Interviewer: The target is an Smr/MutS family protein from unclassified Acidocella, with this sequence: ALEGAPAGLDKATWAKFRTQKIRAEARLDLHGHTATHAHAEVRRFLEAAHDLHMRCVEIITGQGEVIARELPHWLNAPGLRPLILAISHPHARNRGAVRVLLRRIRA

The starting binder is this nanobody: DVQLVESGGGLVQPGGSLRLSCAASESIARYDLMAWYRQGPGEQRELVAVITSENNPRYADSVKGRFTISRDNAKNMVYLLMSNLRPEDTAVYYCNRLKRDPWGQGTQVTVSS

Backbone model:
């Protein structure tokens, strides 16, 4: 699973990521979307961000239960998991935003 | 759904400049990534440039140093300033929110002597 401290990521980088010291380079706001449309938007967003060599991005789901609950499952699926190094919530008690640390494209 | 209308294309000589405009039918402030794509004759559509709501641009290698993307959230506009144009830049240029259907009609740029 992508939640929690990921294997293979050094502790200093994980700490910076978890405490928002790595700046999000782009944000996707999913307020007002159906779950089906939100899923498609997340795929397009992360694929583009990865192709453009962005390091960290943020996805805003709002406080709604459906998209917030499903997002970790979408990120863990085979189509997206290979793009992702880690995820975190920037506020411990606010699950309406998720930060995504993206894997580098290897030469 | 936001409608995006491209304009500003035309015929230009090599080395010339053009400024493309993308007018949105509603506020683009909530849409972080706005992009320009292009499609040349017989080619697939390719990403040219992207800009975030915080005005951080990224460019395809083929256009770095020659093209500048910008956005004006207050006017709901996205721009692409193209300089030092080359024949290989000939294409229909599209503004989009990252490969989202439907695409606009685009604006033709033709670089020819």
């Amino acid at each position: 699973a992508l939640e929690g401290a990921p294997a293979g990521l050094d502790k200093a980088t994980w700490a910076k990521f978890r405490t928002q010291k790595i700046r999000a380079e782009a944000r996707l706001d999913l307020h007002g979307h159906t779950a089906t449309h939100a899923h498609a938007e997340v795929r397009r967003f992360l694929e583009a961000a990865h192709d453009l060599h962005m390091r960290c991005v943020e996805i805003i789901t709002g406080q709604g239960e459906v998209i917030a609950r499903e997002l970790p499952h979408w990120l863990n699926a085979p189509g997206l998991r290979p793009l992702i190094l880690a995820i975190s919530h920037p506020h411990a008690r606010n699950r309406g935003a998720v930060r995504v640390l993206l894997r580098r494209i290897r030469a | 759904d936001v409608q995006l209308v491209e304009s500003g294309g035309g015929l230009v000589q090599p080395g010339g400049s053009l400024r493309l405009s993308c007018a949105a039918s509603e506020s683009i402030a909530r849409y972080d990534l706005m992009a320009w794509y292009r499609q040349g004759p017989g080619e697939q559509r390719e990403l040219v440039a992207v800009i975030t709501s915080e005005n951080n641009p990224r460019y395809a290698d083929s256009v770095k140093g020659r093209f500048t993307i910008s956005r004006d959230n207050a006017k709901n506009m996205v721009y692409l300033l193209m300089s030092n144009l080359r024949p290989e830049d000939t294409a229909v240029y599209y503004c989009n929110r990252l490969k989202r259907d439907p695409w606009g009609q685009g604006t033709q740029v033709t670089v020819s002597s």

Designer: All structures and effects on binding described here are computed predictions, not laboratory measurements.

Interviewer: Numbering sequentially along each chain, what does L to Q at position 33 of the binder do?

Designer: That candidate is expected to be a weaker binder than its parent, the starting design. L33, in the CDR1 loop, rests against the target's A26 and F45, while glutamine leaves the binder without a reliable placement. A polar amide probably suits this hydrophobic patch poorly, and leucine stays.

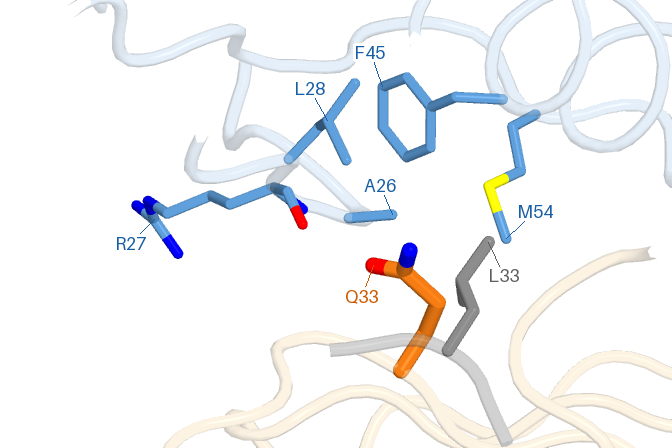
L to Q at position 33, with the old side chain gray, the new one orange, and target residues including A26, F45 and M54 blue. These views use one predicted model apiece and draw its polar contacts as dashes; some don't hold up in repeat predictions, and the text doesn't count them.

Interviewer: What about L to W at position 33?

Designer: Predicted binding is about the same, so the parent stands. Tryptophan keeps the contacts with target A26 and F45 and adds A48, A49 and M54. Meanwhile, binder D32 gains contact with target L28 but loses its hydrogen bond to the backbone of R27. The extra coverage may be offset by the adjustment needed to fit so large a ring.

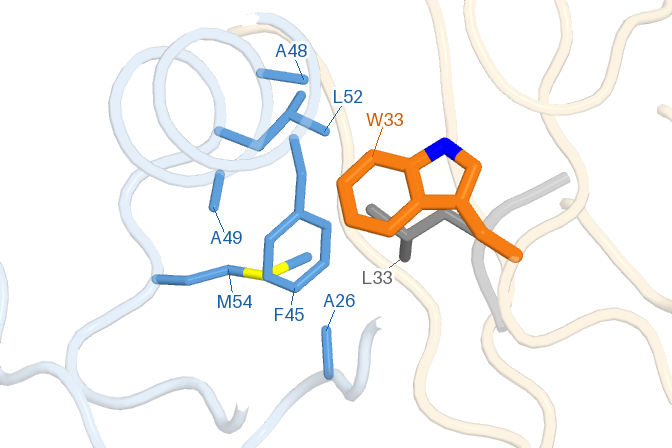
L to W at position 33, with target A26, F45, A48, A49, L52 and M54.

Interviewer: How does R to N at position 100 fare?

Designer: It gives a predicted loss and is dropped. R100, in CDR3, forms a salt bridge with E41 on a target helix. With the shorter, neutral asparagine, no dependable binding arrangement emerges, which suggests that the charge pair helps anchor the binder.

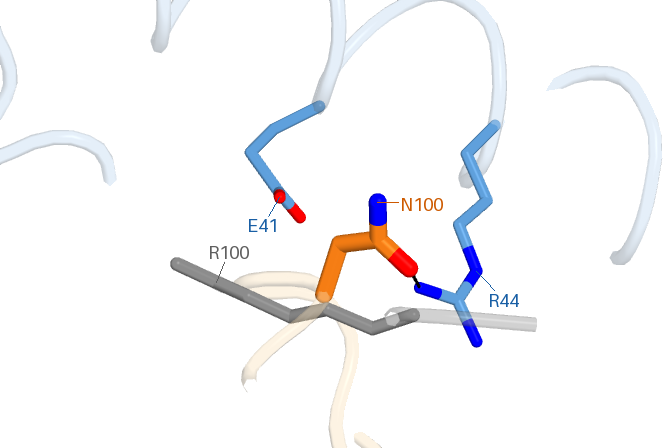
R to N at position 100, with target E41 and R44.

Interviewer: And R to K at position 100?

Designer: Essentially no change is predicted, and arginine stays. Lysine preserves the salt bridge to target E41 and also lies against target R44, despite their like charges. Taken with asparagine, this suggests that a long, positive side chain is what matters here.

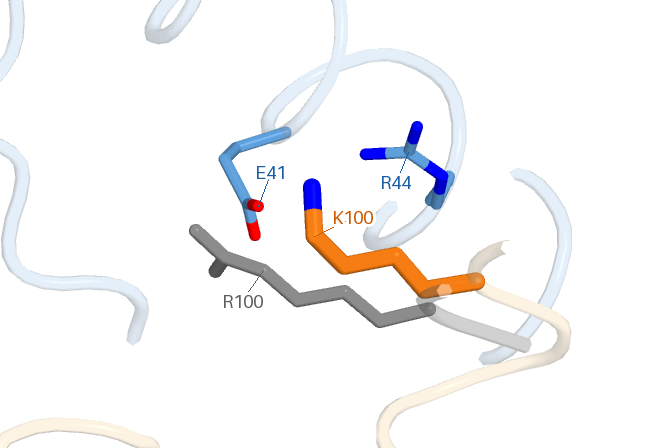
R to K at position 100, beside target E41 and R44.

Interviewer: What happens with L to G at position 33?

Designer: The replacement is expected to hurt and is not kept. Glycine has no side chain to take over leucine's packing against target A26 and F45, and the binder's position becomes uncertain. An unfilled space or a looser loop could be responsible.

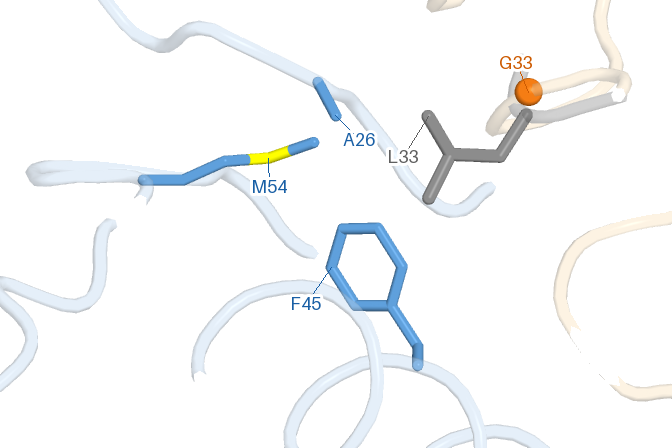
L to G at position 33, with target A26, F45 and M54.

Interviewer: Next door, what does D to L at position 32 do?

Designer: Weaker binding is predicted, so aspartate remains. In the parent, this CDR1 residue touches target A26 and R27 and hydrogen bonds to the R27 backbone. The leucine candidate has no convincing docked position. The site may need a small polar group, which leucine cannot supply.

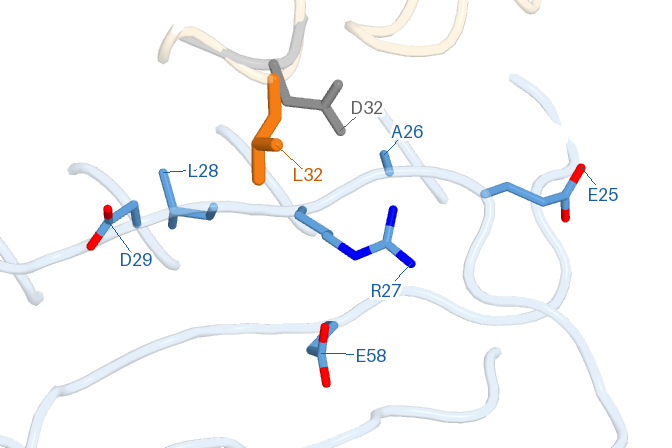
D to L at position 32, laid onto the parent's pose, with target residues including A26, R27, L28 and D29.

Interviewer: In CDR2, how about T to R at position 52?

Designer: That is a predicted loss, and the parent is unchanged. Threonine sits against target A26, whereas with arginine the complex cannot be modelled with confidence. A long, charged side chain is probably hard to accommodate so close to the target's strand.

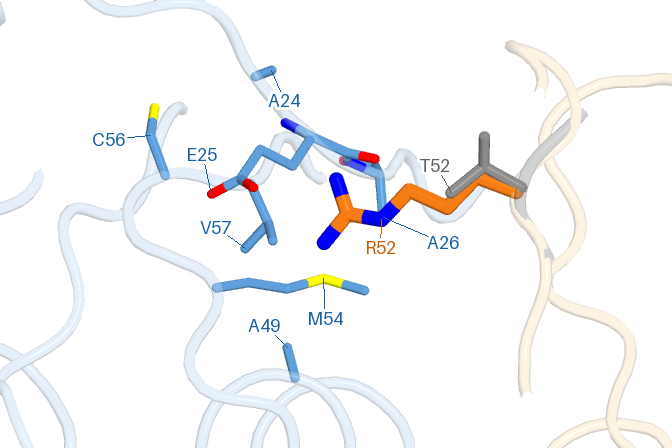
T to R at position 52, laid onto the parent's pose, with target residues including E25, A26 and M54.

Interviewer: What comes of L to W at position 98?

Designer: This candidate is expected to be a stronger binder and becomes the parent. Leucine at this CDR3 position contacts target A48, while tryptophan spans both A48 and L52, plausibly burying more of the helix's hydrophobic face.

CDR1 contacts change too. Binder R30 gains a salt bridge to target D29, and binder L33 loses target F45. Binder D32 trades its packing and hydrogen bond with target R27 for contact with L28, and comes near the like-charged E41. The benefit may therefore extend beyond the ring's own contacts.

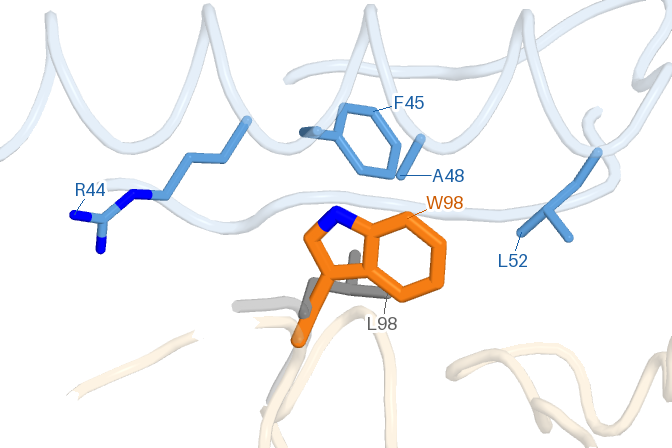
L to W at position 98, with target R44, F45, A48 and L52.

Interviewer: On that parent, what does R to W at position 100 do?

Designer: It is expected to hurt, so arginine is retained. Tryptophan leans on target R44 and removes the pairing of like charges there, but gives up the salt bridge to E41. The bridge from binder R30 to target D29 also disappears, as does binder D32's contact with target L28. Aromatic packing seems a poor substitute for those interactions.

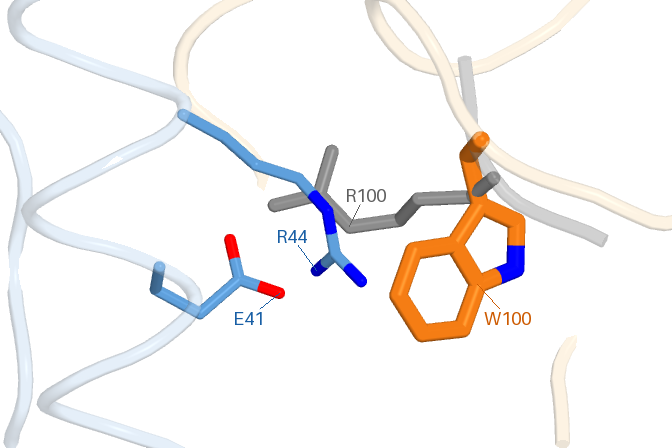
R to W at position 100, with target E41 and R44.

Interviewer: And S to M at position 53?

Designer: The prediction is a loss, and serine stays. S53, in CDR2, hydrogen bonds to the backbone of target R27, a residue methionine only grazes. Binder T52 also loses its backbone bond with target E25, and binder E54 its packing against E25 and A26. New contacts, from binder R58 to target M54 and binder K99 to target D51, apparently do not make up for the loosened loop.

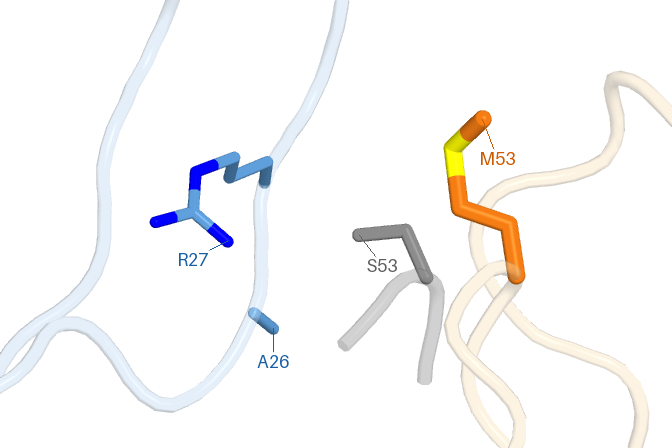
S to M at position 53, with target A26 and R27.

Interviewer: What is the outcome of L to F at position 33?

Designer: It brings a predicted gain and is carried forward alongside W98. In this parent, leucine only brushes target A48 and M54. Phenylalanine settles against F45, A48, L52 and M54, so its flat ring appears to fill a hydrophobic hollow that leucine leaves partly empty. Tryptophan's neutral result here comes from a different parent, so the two rings are not directly compared.

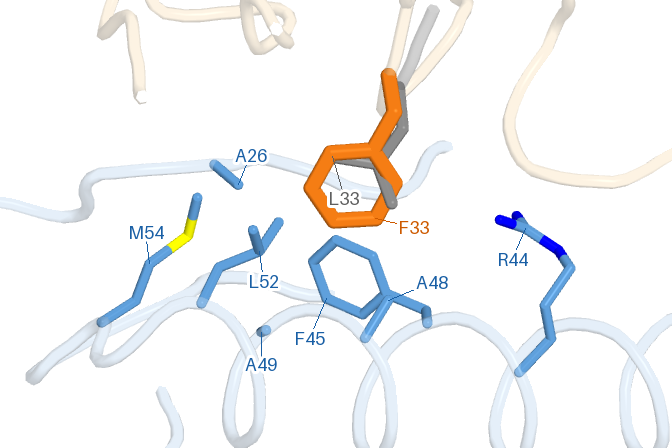
L to F at position 33, with target residues including F45, A48, L52 and M54.

Interviewer: How does Y to G at position 59 turn out?

Designer: The candidate is expected to be a weaker binder and is set aside. Neither residue, at the end of CDR2, keeps a steady contact with the target. Elsewhere, binder F33 gains target A26 and binder T52 loses target M54, which does not clearly explain the result. Tyrosine may support the nanobody's own structure.

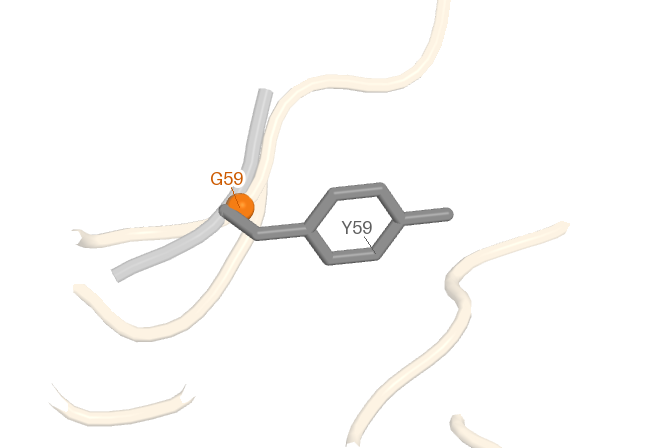
Y to G at position 59, with no target residue close enough to be drawn.

Interviewer: With F33 in place, what does R to W at position 100 do?

Designer: A large loss is predicted, and the parent keeps arginine. R100 bridges to target E41 and rests against R44, while the tryptophan candidate has no trustworthy placement. This again points to a need for positive charge opposite E41.

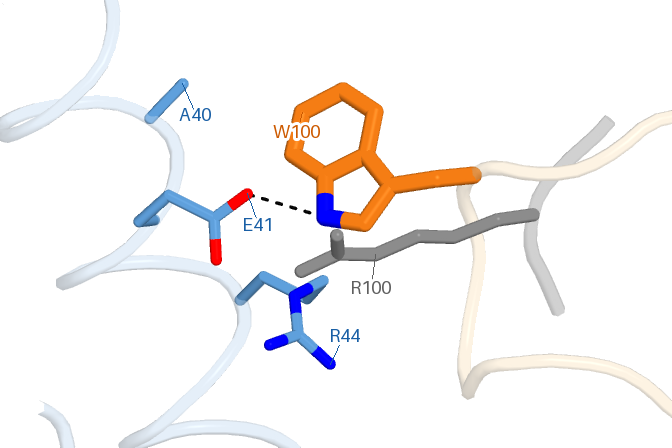
R to W at position 100, with target A40, E41 and R44.

Interviewer: What about T to S at position 52?

Designer: This replacement is expected to help, and it joins F33 and W98 in the parent. Serine keeps threonine's hydrogen bond to the backbone of target E25 and its contact with A26, but no longer touches M54. Binder R58 now meets target M54, binder F33 reaches target A26, and binder R30 lies against target H31. Removing a methyl group while keeping the hydroxyl may let the surfaces fit more closely.

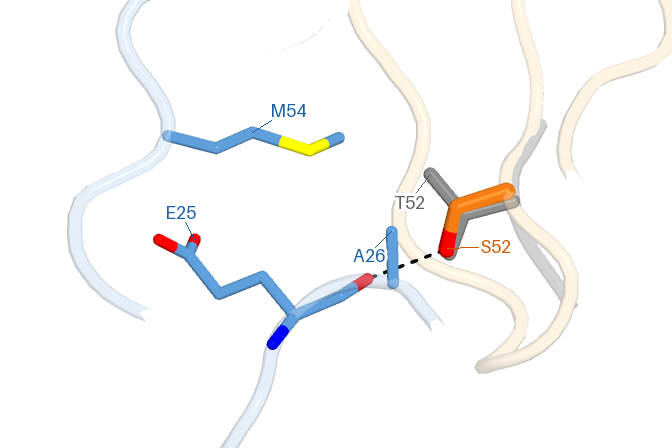
T to S at position 52, with target E25, A26 and M54.

Interviewer: And S to Y at position 52?

Designer: That candidate is expected to be a much weaker binder, so serine stays. Tyrosine loses the bond to target E25, instead touching A26, R27 and F45 and hydrogen bonding to the backbones of R27 and L28. The binder shifts: its K99 gains a salt bridge to target D51, but its R30 lets go of target H31 and its D32 of target L28. The bulky ring probably forces a poorer overall fit despite its own new contacts.

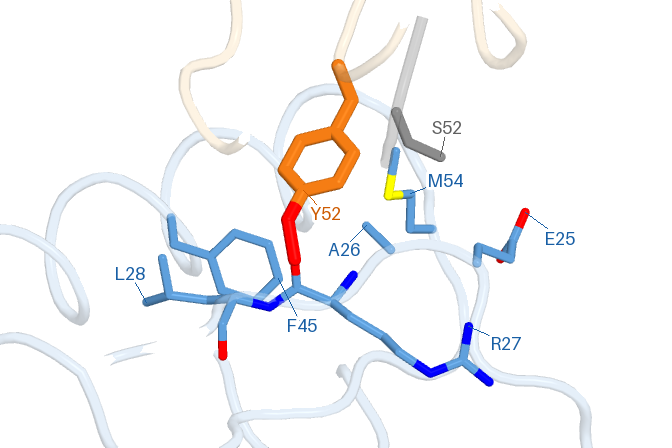
S to Y at position 52, with target E25, A26, R27, L28, F45 and M54.

Interviewer: How does F to I at position 33 fare?

Designer: It is expected to hurt considerably and is discarded. Phenylalanine contacts target A26, F45, A48, A49, L52 and M54, of which isoleucine retains only F45 and L52. Packing of binder R30 against target H31 and binder D32 against target L28 also goes. Being hydrophobic seems insufficient without the ring's size and shape.

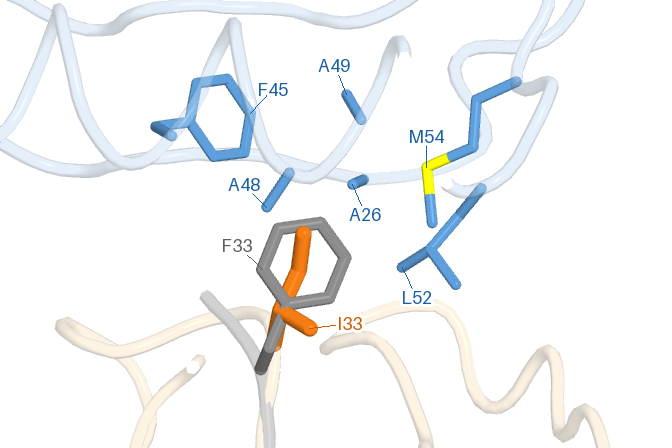
F to I at position 33, with target A26, F45, A48, A49, L52 and M54.

Interviewer: What does S to G at position 52 do?

Designer: The predicted loss is large, and the parent stands. Serine bonds to the backbone of target E25 and touches A26, whereas glycine makes no lasting contact. Binder E54 also loses its packing against target A26, and binder N56 against target E25. The missing hydroxyl and added flexibility may together unsettle CDR2.

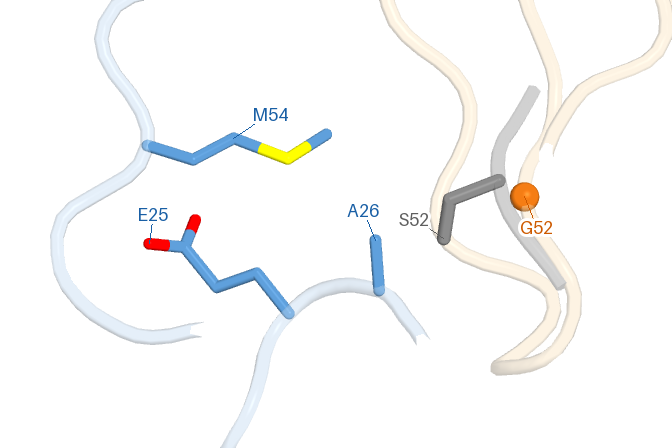
S to G at position 52, with target E25, A26 and M54.

Interviewer: Which design comes out best overall?

Designer: It combines L to F at position 33, T to S at position 52 and L to W at position 98. It is expected to be a much stronger binder than the starting design, though confidence in its modelled interface is moderate.

Its sequence is: DVQLVESGGGLVQPGGSLRLSCAASESIARYDFMAWYRQGPGEQRELVAVISSENNPRYADSVKGRFTISRDNAKNMVYLLMSNLRPEDTAVYYCNRWKRDPWGQGTQVTVSS

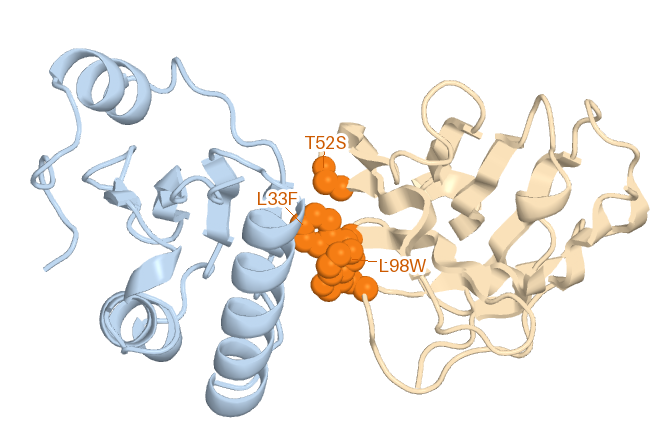
The whole final complex, with the target pale blue, the binder pale orange and the side chains that differ from the start as orange spheres.

Interviewer: What does this target want from a binder?

Designer: The predictions favor aromatic side chains over its hydrophobic patch. Phenylalanine at binder position 33 covers target A26, F45, A48, A49, L52 and M54, and tryptophan at 98 adds cover over A48 and L52.

Beside that patch, they favor small polar residues that bond to the target's backbone, with serine at 52 meeting E25 and serine at 53 meeting R27. Position 100 calls for a positive charge facing target E41, with arginine and lysine about equal where compared. The model also pairs binder R30, E54 and R58 with target D29, R27 and E25 respectively, though no replacement tests those salt bridges directly.

The predictions argue against glutamine, glycine or isoleucine at 33, either bulk or glycine at 52, methionine at 53, and uncharged residues at 100. They also favor keeping aspartate over leucine at 32, and tyrosine over glycine at 59, even though that tyrosine has no steady contact with the target.